The target is a TFIIB-type zinc ribbon-containing protein from Bacillus, with this sequence: MANTCPYCGTNLKKERDFFFCDFCDMNLPLDQIQKDGERIQINNREIISTYLNMTTPELMTFSTWELILLLREARKMRASLYKRKDELLQSFKLSTKKMYVIENILKVRLGYIPANLNKSFLNNYKKNIENPKYKEKMLIWEK

The starting design was a 64-residue minibinder: MSWLEPRLSFMRMWAEAISELAEFAEGTDDPGEALRTLRRIERWVEALREKVERVIERLRKERS

Predicted starting complex, target first:
């Protein structure tokens, strides 16, 4: 099973005590490495709004499935805070910033920013990942 | 050019990460943590430079 970069998904070259990502130009320690397919796989990890406090490098390491669920949370939180944005301005600004970060990551992976993350969208994602070429379409260097 | 936008978007994500690391360094009172954060920034800045150079080189080849 190939080792892949947590930031871009490309195949990694093993060095003695680390991996090197040619696309990111980064040395990566062994404990940060993903396995081939991990980036697109569906998992049962509960996604909660506190994950929106993570930094952009941390969010870049999330699977596409996890980012889709987190975007739903970010959009819900932002909508709720908008009703009281005068009182909760900093929380509204933070949720908005995190929403845009997640949207940009997904735009890079999917080619577009998903408008509706309803059940139909999630079911289509589940079908798409059964196609072995779908993973390749998410990789920046395949374009 | 369809290949360019996703690479520019990736560079923007990279730049946002650098900015966040700088904000973290501003907020720390621990010199050891500050130094480690600055080293991480240094590595991410160098990686961004490489990404830009690769895009520039590809654009040069397509222009010719």
């Amino acid at each position: 099973m190939a080792n892949t970069c947590p930031y871009c998904g490309t195949n990694l070259k093993k060095e003695r005590d680390f991996f090197f990502c040619d696309f990111c130009d980064m040395n990566l320690p062994l404990d940060q490495i993903q396995k081939d397919g991990e980036r697109i796989q569906i998992n049962n990890r509960e996604i909660i709004s506190t994950y929106l406090n993570m930094t952009t490098p941390e969010l870049m390491t999330f699977s596409t499935w996890e980012l889709i669920l987190l975007l739903r949370e970010a959009r819900k939180m932002r909508a709720s805070l908008y009703k009281r944005k005068d009182e909760l301005l900093q929380s509204f600004k933070l949720s908005t910033k995190k929403m845009y970060v997640i949207e940009n990551i997904l735009k890079v992976r999917l080619g577009y920013i998903p408008a509706n993350l309803n059940k139909s969208f999630l079911n289509n994602y589940k079908k798409n990942i059964e196609n072995p070429k779908y993973k390749e379409k998410m990789l920046i260097w395949e374009k | 050019m369809s290949w360019l936008e996703p690479r520019l978007s990736f560079m923007r994500m990279w730049a946002e990460a650098i900015s966040e690391l700088a904000e973290f360094a501003e907020g720390t009172d621990d010199p050891g943590e500050a130094l480690r954060t600055l080293r991480r920034i240094e590595r991410w800045v160098e990686a961004l430079r490489e990404k830009v150079e690769r895009v520039i080189e590809r654009l040069r080849k397509e222009r010719s």

The site had two adjoining parts. One was built from target loops and a strand, including Tyr7, Cys8 and the stretch from Asp22 to Met26. The other was helical, with target Thr56, Pro57, Met60, Ile105 and Val108. The binder's first helix spanned both parts, while its second lay mainly along Asp22 to Met26. All structures and effects on binding here were computed, not measured. Each variant introduced mutations into the working design, meaning the best binder so far.

The first variant was E16Y+K51L+R54Y. Binder Glu16 had only grazed target Thr56 and Val101, while binder Lys51 and Arg54 had hydrogen-bonded to the target backbone at Cys24 and Asp22, respectively. After these mutations, predicted affinity was far lower, and no reliable pose emerged. Losing the backbone bonds may have loosened the second helix, though no single mutation could be blamed.

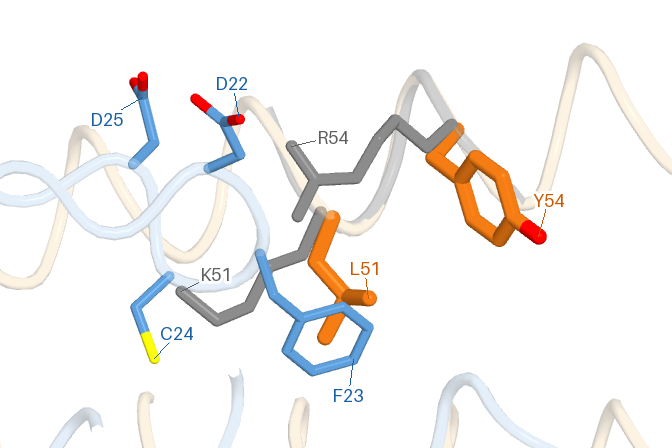
R54Y and K51L are overlaid on the earlier pose beside target Asp22 to Asp25, with old side chains gray, new ones orange and target residues blue. Each close-up shows one of several predicted models, with close polar atoms joined by dashes; only those that persist from model to model count as bonds in the text.

W14Y+E20D changed the first helix, where Trp14 had rested against target Tyr7, Cys24, Met26 and Met60, and binder Glu20 had hydrogen-bonded to the side chain and backbone of target Thr56. Adding the pair was expected to make little difference to binding, and it was not kept. Tyr14 touched only target Cys24, bonding to its backbone. Binder Asp20 kept the Thr56 bonds and formed salt bridges with target Lys97 and Lys98. New polar contacts may have offset the lost packing.

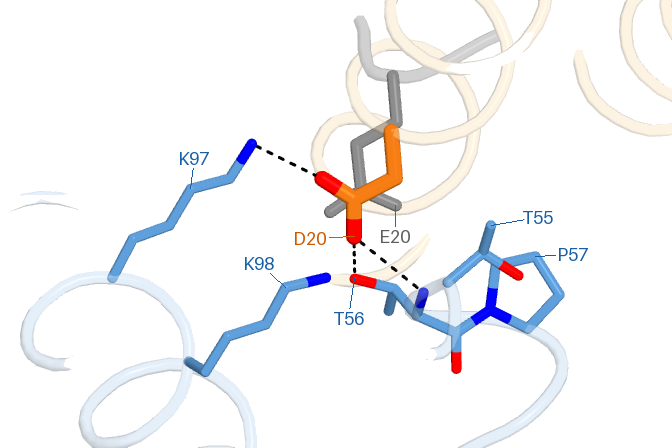
E20D is shown with target Thr56, Lys97 and Lys98.

R12Y+A47W replaced an arginine that brushed target Asn104 and an alanine that sat against target Met26. The affinity prediction went sharply down, and the binder could not be placed with confidence. Tryptophan may have been too bulky for the alanine's space, although its effect was not isolated.

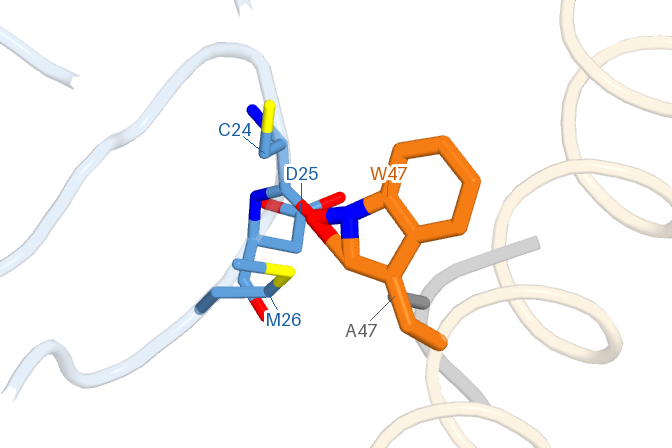
A47W is shown with target Cys24, Asp25 and Met26.

E5Q+R7L removed charges early in the first helix, where Glu5 had lightly touched target Lys107 and binder Arg7 had leaned on target Ile140. The predicted call was reduced binding. With no dependable pose, the contacts could not explain the loss.

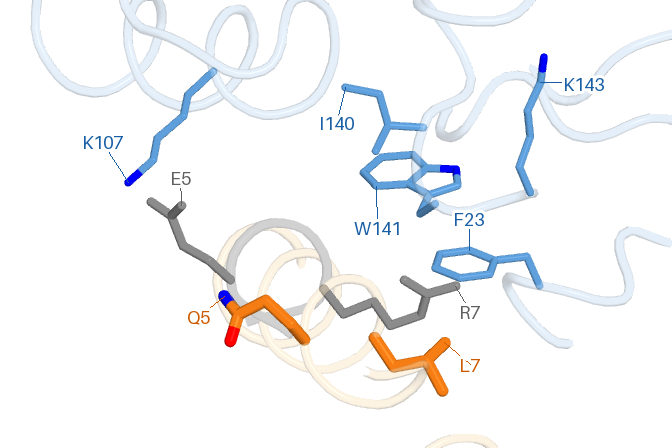
R7L and E5Q are shown with target Phe23, Lys107 and Ile140.

A47V alone modestly enlarged the side chain facing target Met26. After this mutation, computed affinity was lower and the pose uncertain. Valine branches close to the backbone and suits helices less well than alanine, which may have mattered in this sequence background.

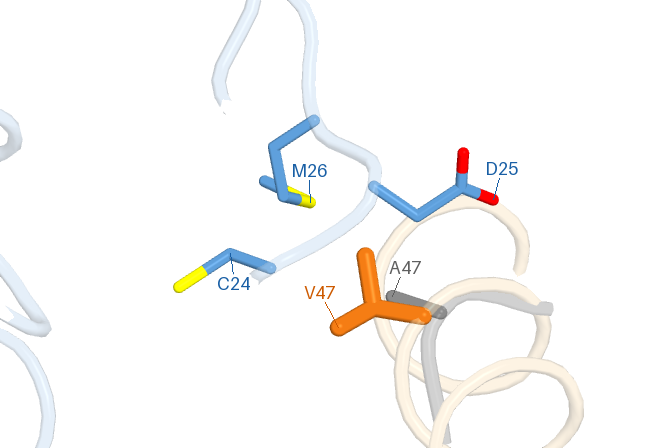
A47V is overlaid on the earlier pose beside target Cys24, Asp25 and Met26.

F10M replaced a ring that reached across target Tyr7, Cys8, Phe23, Cys24, Met60 and Ile140. Adding it was predicted to weaken binding. Of those partners, methionine retained only Phe23 and Met60, and binder Trp14 also lost touch with target Tyr7 and Met60. A flexible hydrophobic chain apparently filled this broad patch less well than a flat ring.

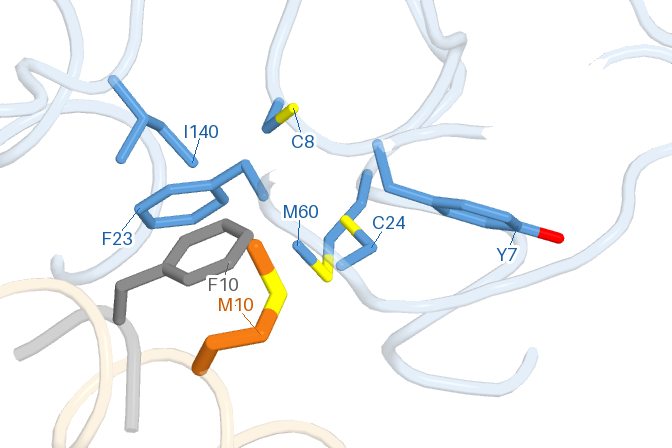
F10M is shown among target Tyr7, Cys8, Phe23, Cys24 and Met60.

F10L+E20D+A47P altered that same ring, the glutamate bonded to target Thr56 and the alanine against target Met26. Modelled affinity went down, with no trustworthy pose. Leucine offers less surface than phenylalanine, and proline breaks a helix's backbone hydrogen bonding, so either could have contributed.

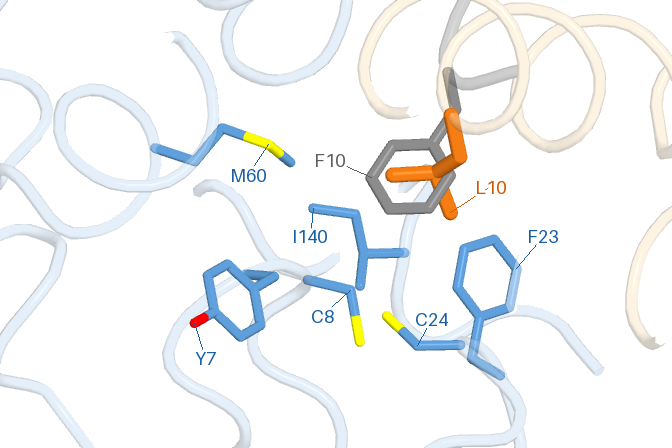
F10L is shown among target Tyr7, Phe23, Cys24 and Met60.

L21Y, still made on the starting design, changed a first-helix leucine that had no lasting contact with the target. The prediction called for greatly enhanced binding, and this became the working design. Tyr21 itself only skimmed target Thr55 and Pro57, but contacts shifted elsewhere. Binder Met13 reached target Thr56, binder Glu16 formed a salt bridge with target Lys97, and binder Lys51 moved its backbone bond from target Cys24 to Phe23. A close approach of like charges between binder Glu50 and target Asp25 also disappeared. The tyrosine's own contacts hardly explained so large a gain, which may have come from a slightly different seating of the whole binder.

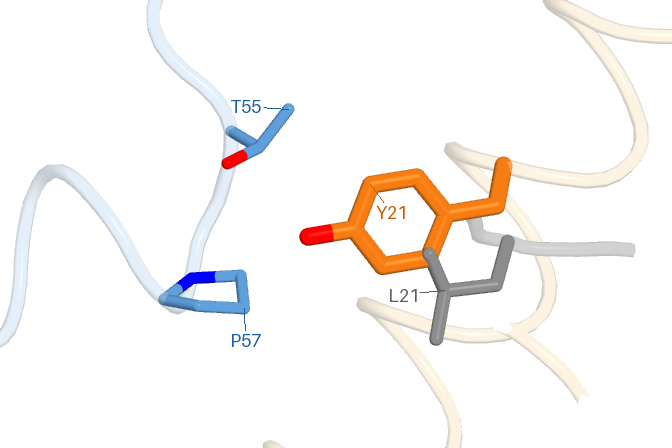
L21Y is shown with target Thr55 and Pro57.

F10Q put a polar amide in place of the ring, which now touched target Tyr7, Cys8, Phe23, Cys24, Met60 and Trp141. After the change, predicted affinity was lower. Glutamine held on to only Phe23 and Cys24, and binder Trp14 lost its contact with target Cys24. An amide probably gained too little from this largely nonpolar surface to repay the cost of leaving water.

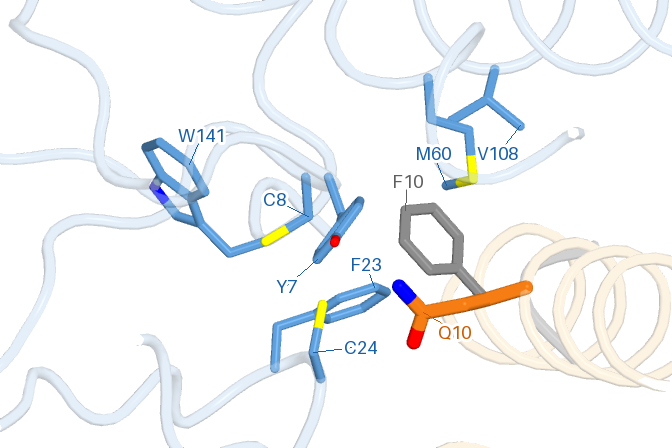
F10Q is shown among target Phe23, Cys24, Met60 and Trp141.

R54K exchanged one positive residue for another. The arginine had bonded to the backbone of target Asp22 and formed a salt bridge with target Asp25. The swap was expected to leave binding about the same, and arginine was retained. Lysine made the same contacts, suggesting that a long, positive hydrogen-bond donor was enough here.

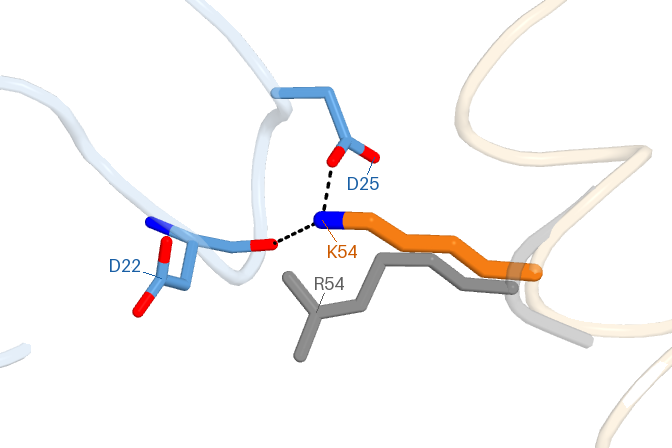
R54K is shown with target Asp22 and Asp25.

W14Y+E50S changed the tryptophan lying on target Tyr7, Cys24, Met26 and Met60, along with the glutamate beside target Asp25. The affinity prediction went up, and both mutations entered the working design. Tyr14 traded the broad packing for a backbone hydrogen bond to target Cys24, binder Ser50 hydrogen-bonded to target Asp25, and binder Tyr21 settled against target Pro57. Since W14Y had earlier been part of a neutral pair, replacing an acid next to an acid with a hydroxyl was a plausible source of the gain. Neither mutation was tested alone, however.

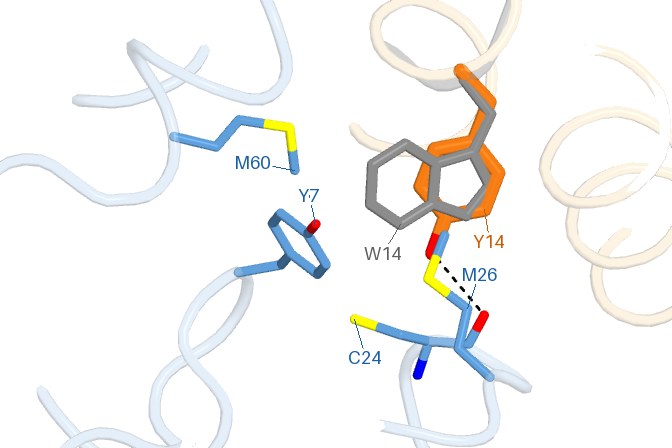
W14Y is shown with target Tyr7, Cys24, Met26 and Met60.

E5A+Y14E+E16R changed the charge pattern of the first helix. Glu5 and Glu16 had formed salt bridges with target Lys107 and Lys97, respectively, and binder Tyr14 had bonded to target Cys24. The predicted call was greatly reduced binding, with no credible pose. Removing both acids and placing arginine near a lysine probably spoiled the charge match, and glutamate at position 14 may have been costly to bury.

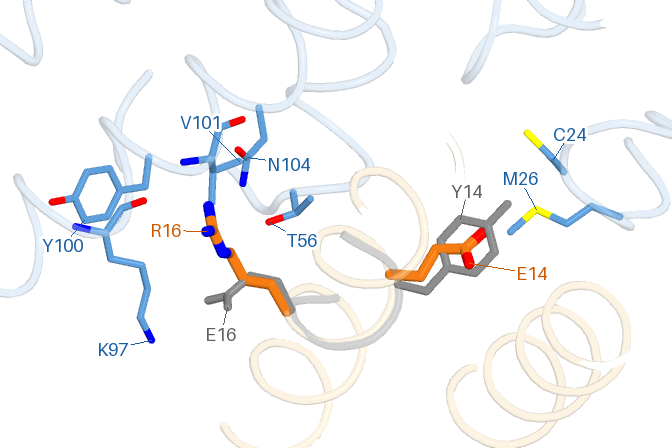
E16R and Y14E are overlaid on the earlier pose near target Cys24, Met26, Thr56 and Lys97.

In M13L+E16L+Y21L, leucines replaced the methionine against target Thr56, Met60 and Ile105, the glutamate paired with target Lys97, and the tyrosine on target Pro57. After these mutations, computed affinity was lower. Leu13 still nestled against target Met60, Asn104 and Ile105, but binder Leu16 made only glancing contacts and Leu21 none that persisted. Binder Glu23 took over the bridge to Lys97. Undoing the helpful L21Y was a likely contributor, possibly along with the loss of Glu16.

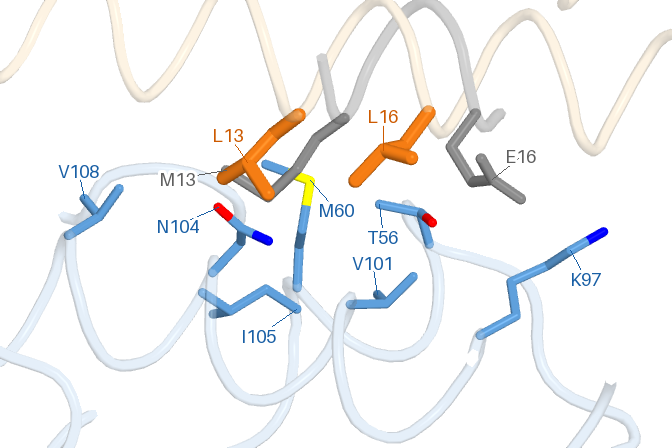
M13L and E16L are shown with target Thr56, Met60, Lys97 and Ile105.

R7K+Y14K+E20T came next. Arg7 had lain against target Phe23 and paired with target Glu142, binder Tyr14 had bonded to target Cys24, and binder Glu20 had held target Thr56 and Lys98. Adding these mutations was predicted to make binding far weaker, and the pose was unresolved. Threonine may have been too short to replace the glutamate's bonds, and it lacked the charge, while lysine at position 14 may have been ill suited to a mostly nonpolar neighborhood.

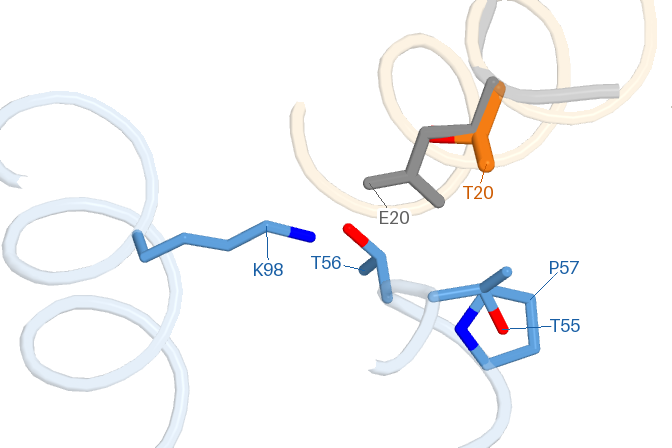
E20T is overlaid on the earlier pose beside target Thr55, Thr56, Pro57 and Lys98.

F10M was then tried in the current background, where the ring touched target Tyr7, Cys8, Phe23, Cys24, Met60 and Val108. Modelled affinity went down. Methionine again reached only Phe23 and Met60, strengthening the inference that the ring's shape mattered as well as its hydrophobicity.

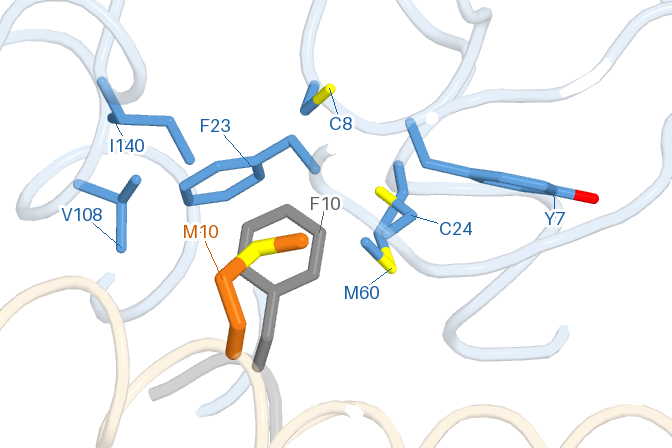
F10M is shown among target Tyr7, Phe23, Met60 and Val108.

S9I+M13L+A47V changed a serine that just reached target Val108, the methionine on target Thr56, Met60 and Ile105, and the alanine on target Met26. The predicted call was enhanced binding, and all three were carried forward. Ile9 lay against target Asn104, Lys107 and Val108, while binder Leu13 and Val47 kept their predecessors' partners. Binder Pro6 gained contact with target Trp141, although binder Phe10 lost target Tyr7 and Cys24 and binder Tyr14 lost its backbone bond. The added nonpolar surface at position 9 offered a reasonable explanation, but was never isolated. A47V had been unfavorable alone, so its cost was either outweighed or absent in this setting.

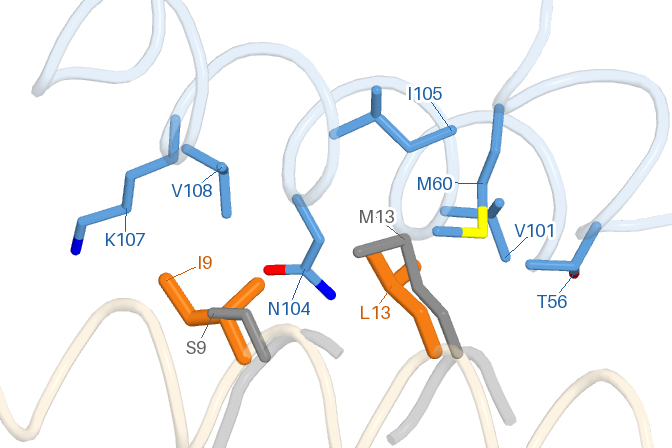
M13L and S9I are shown with target Met60, Asn104, Ile105, Lys107 and Val108.

S2K+A17Y+V47M altered a loop serine with no persistent target contact, an alanine against target Pro57 and the valine against target Met26. After these mutations, predicted affinity was far lower, and no convincing pose was found. Larger side chains at the close-fitting positions 17 and 47 may have held the helices away from the target.

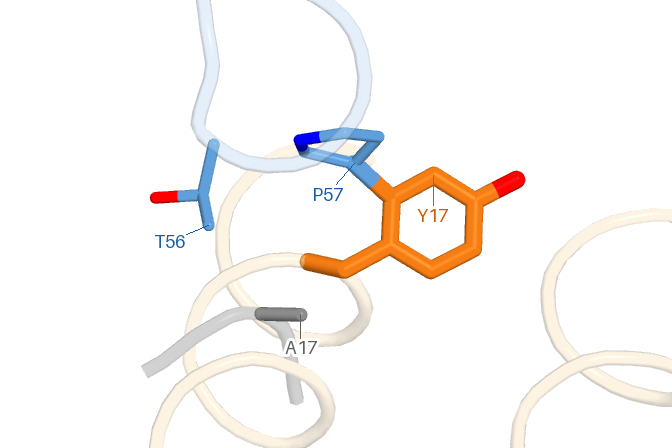
A17Y is shown with target Thr56 and Pro57.

The best design overall carried S9I+M13L+W14Y+L21Y+A47V+E50S. It had a confidently modelled interface and was predicted to bind far better than the starting design. Its sequence was: MSWLEPRLIFMRLYAEAISEYAEFAEGTDDPGEALRTLRRIERWVEVLRSKVERVIERLRKERS

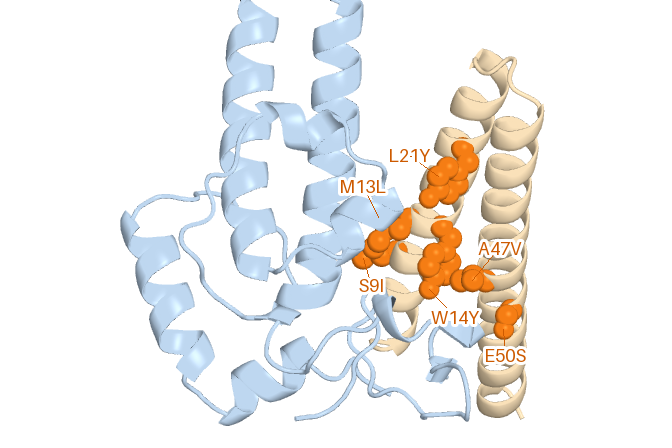
The final complex is shown with the target pale blue, the binder pale orange and the side chains that differ from the start as orange spheres.

Taken together, the predictions favored a hydrophobic face on the binder's first helix. Phenylalanine at position 10, against target Cys8, Phe23, Met60, Val108 and Trp141, fared better than every variant that replaced it. Beside it, the best design had aliphatic side chains at 9 and 13 against the target's helices. A small alanine at 17 and a tyrosine at 21 met target Pro57, and that tyrosine gave the only predicted gain traced to a single mutation. Binder Trp44, which was never varied, covered target Tyr7, Met26 and Pro57.

Around this core, the predictions favored complementary polar groups: acids at binder positions 5, 16 and 20 facing target Lys107, Lys97 and Lys98, with the acid at 20 also bonding to target Thr56. Along target Asp22 to Asp25, they favored a small hydroxyl at binder position 50, lysine at 51 and either arginine or lysine at 54. They disfavored variants that stripped away these charged partners, put a charge at 14, placed bulky residues at 17 or 47, or introduced proline into the second helix, although those warnings all came from mutations made in combination.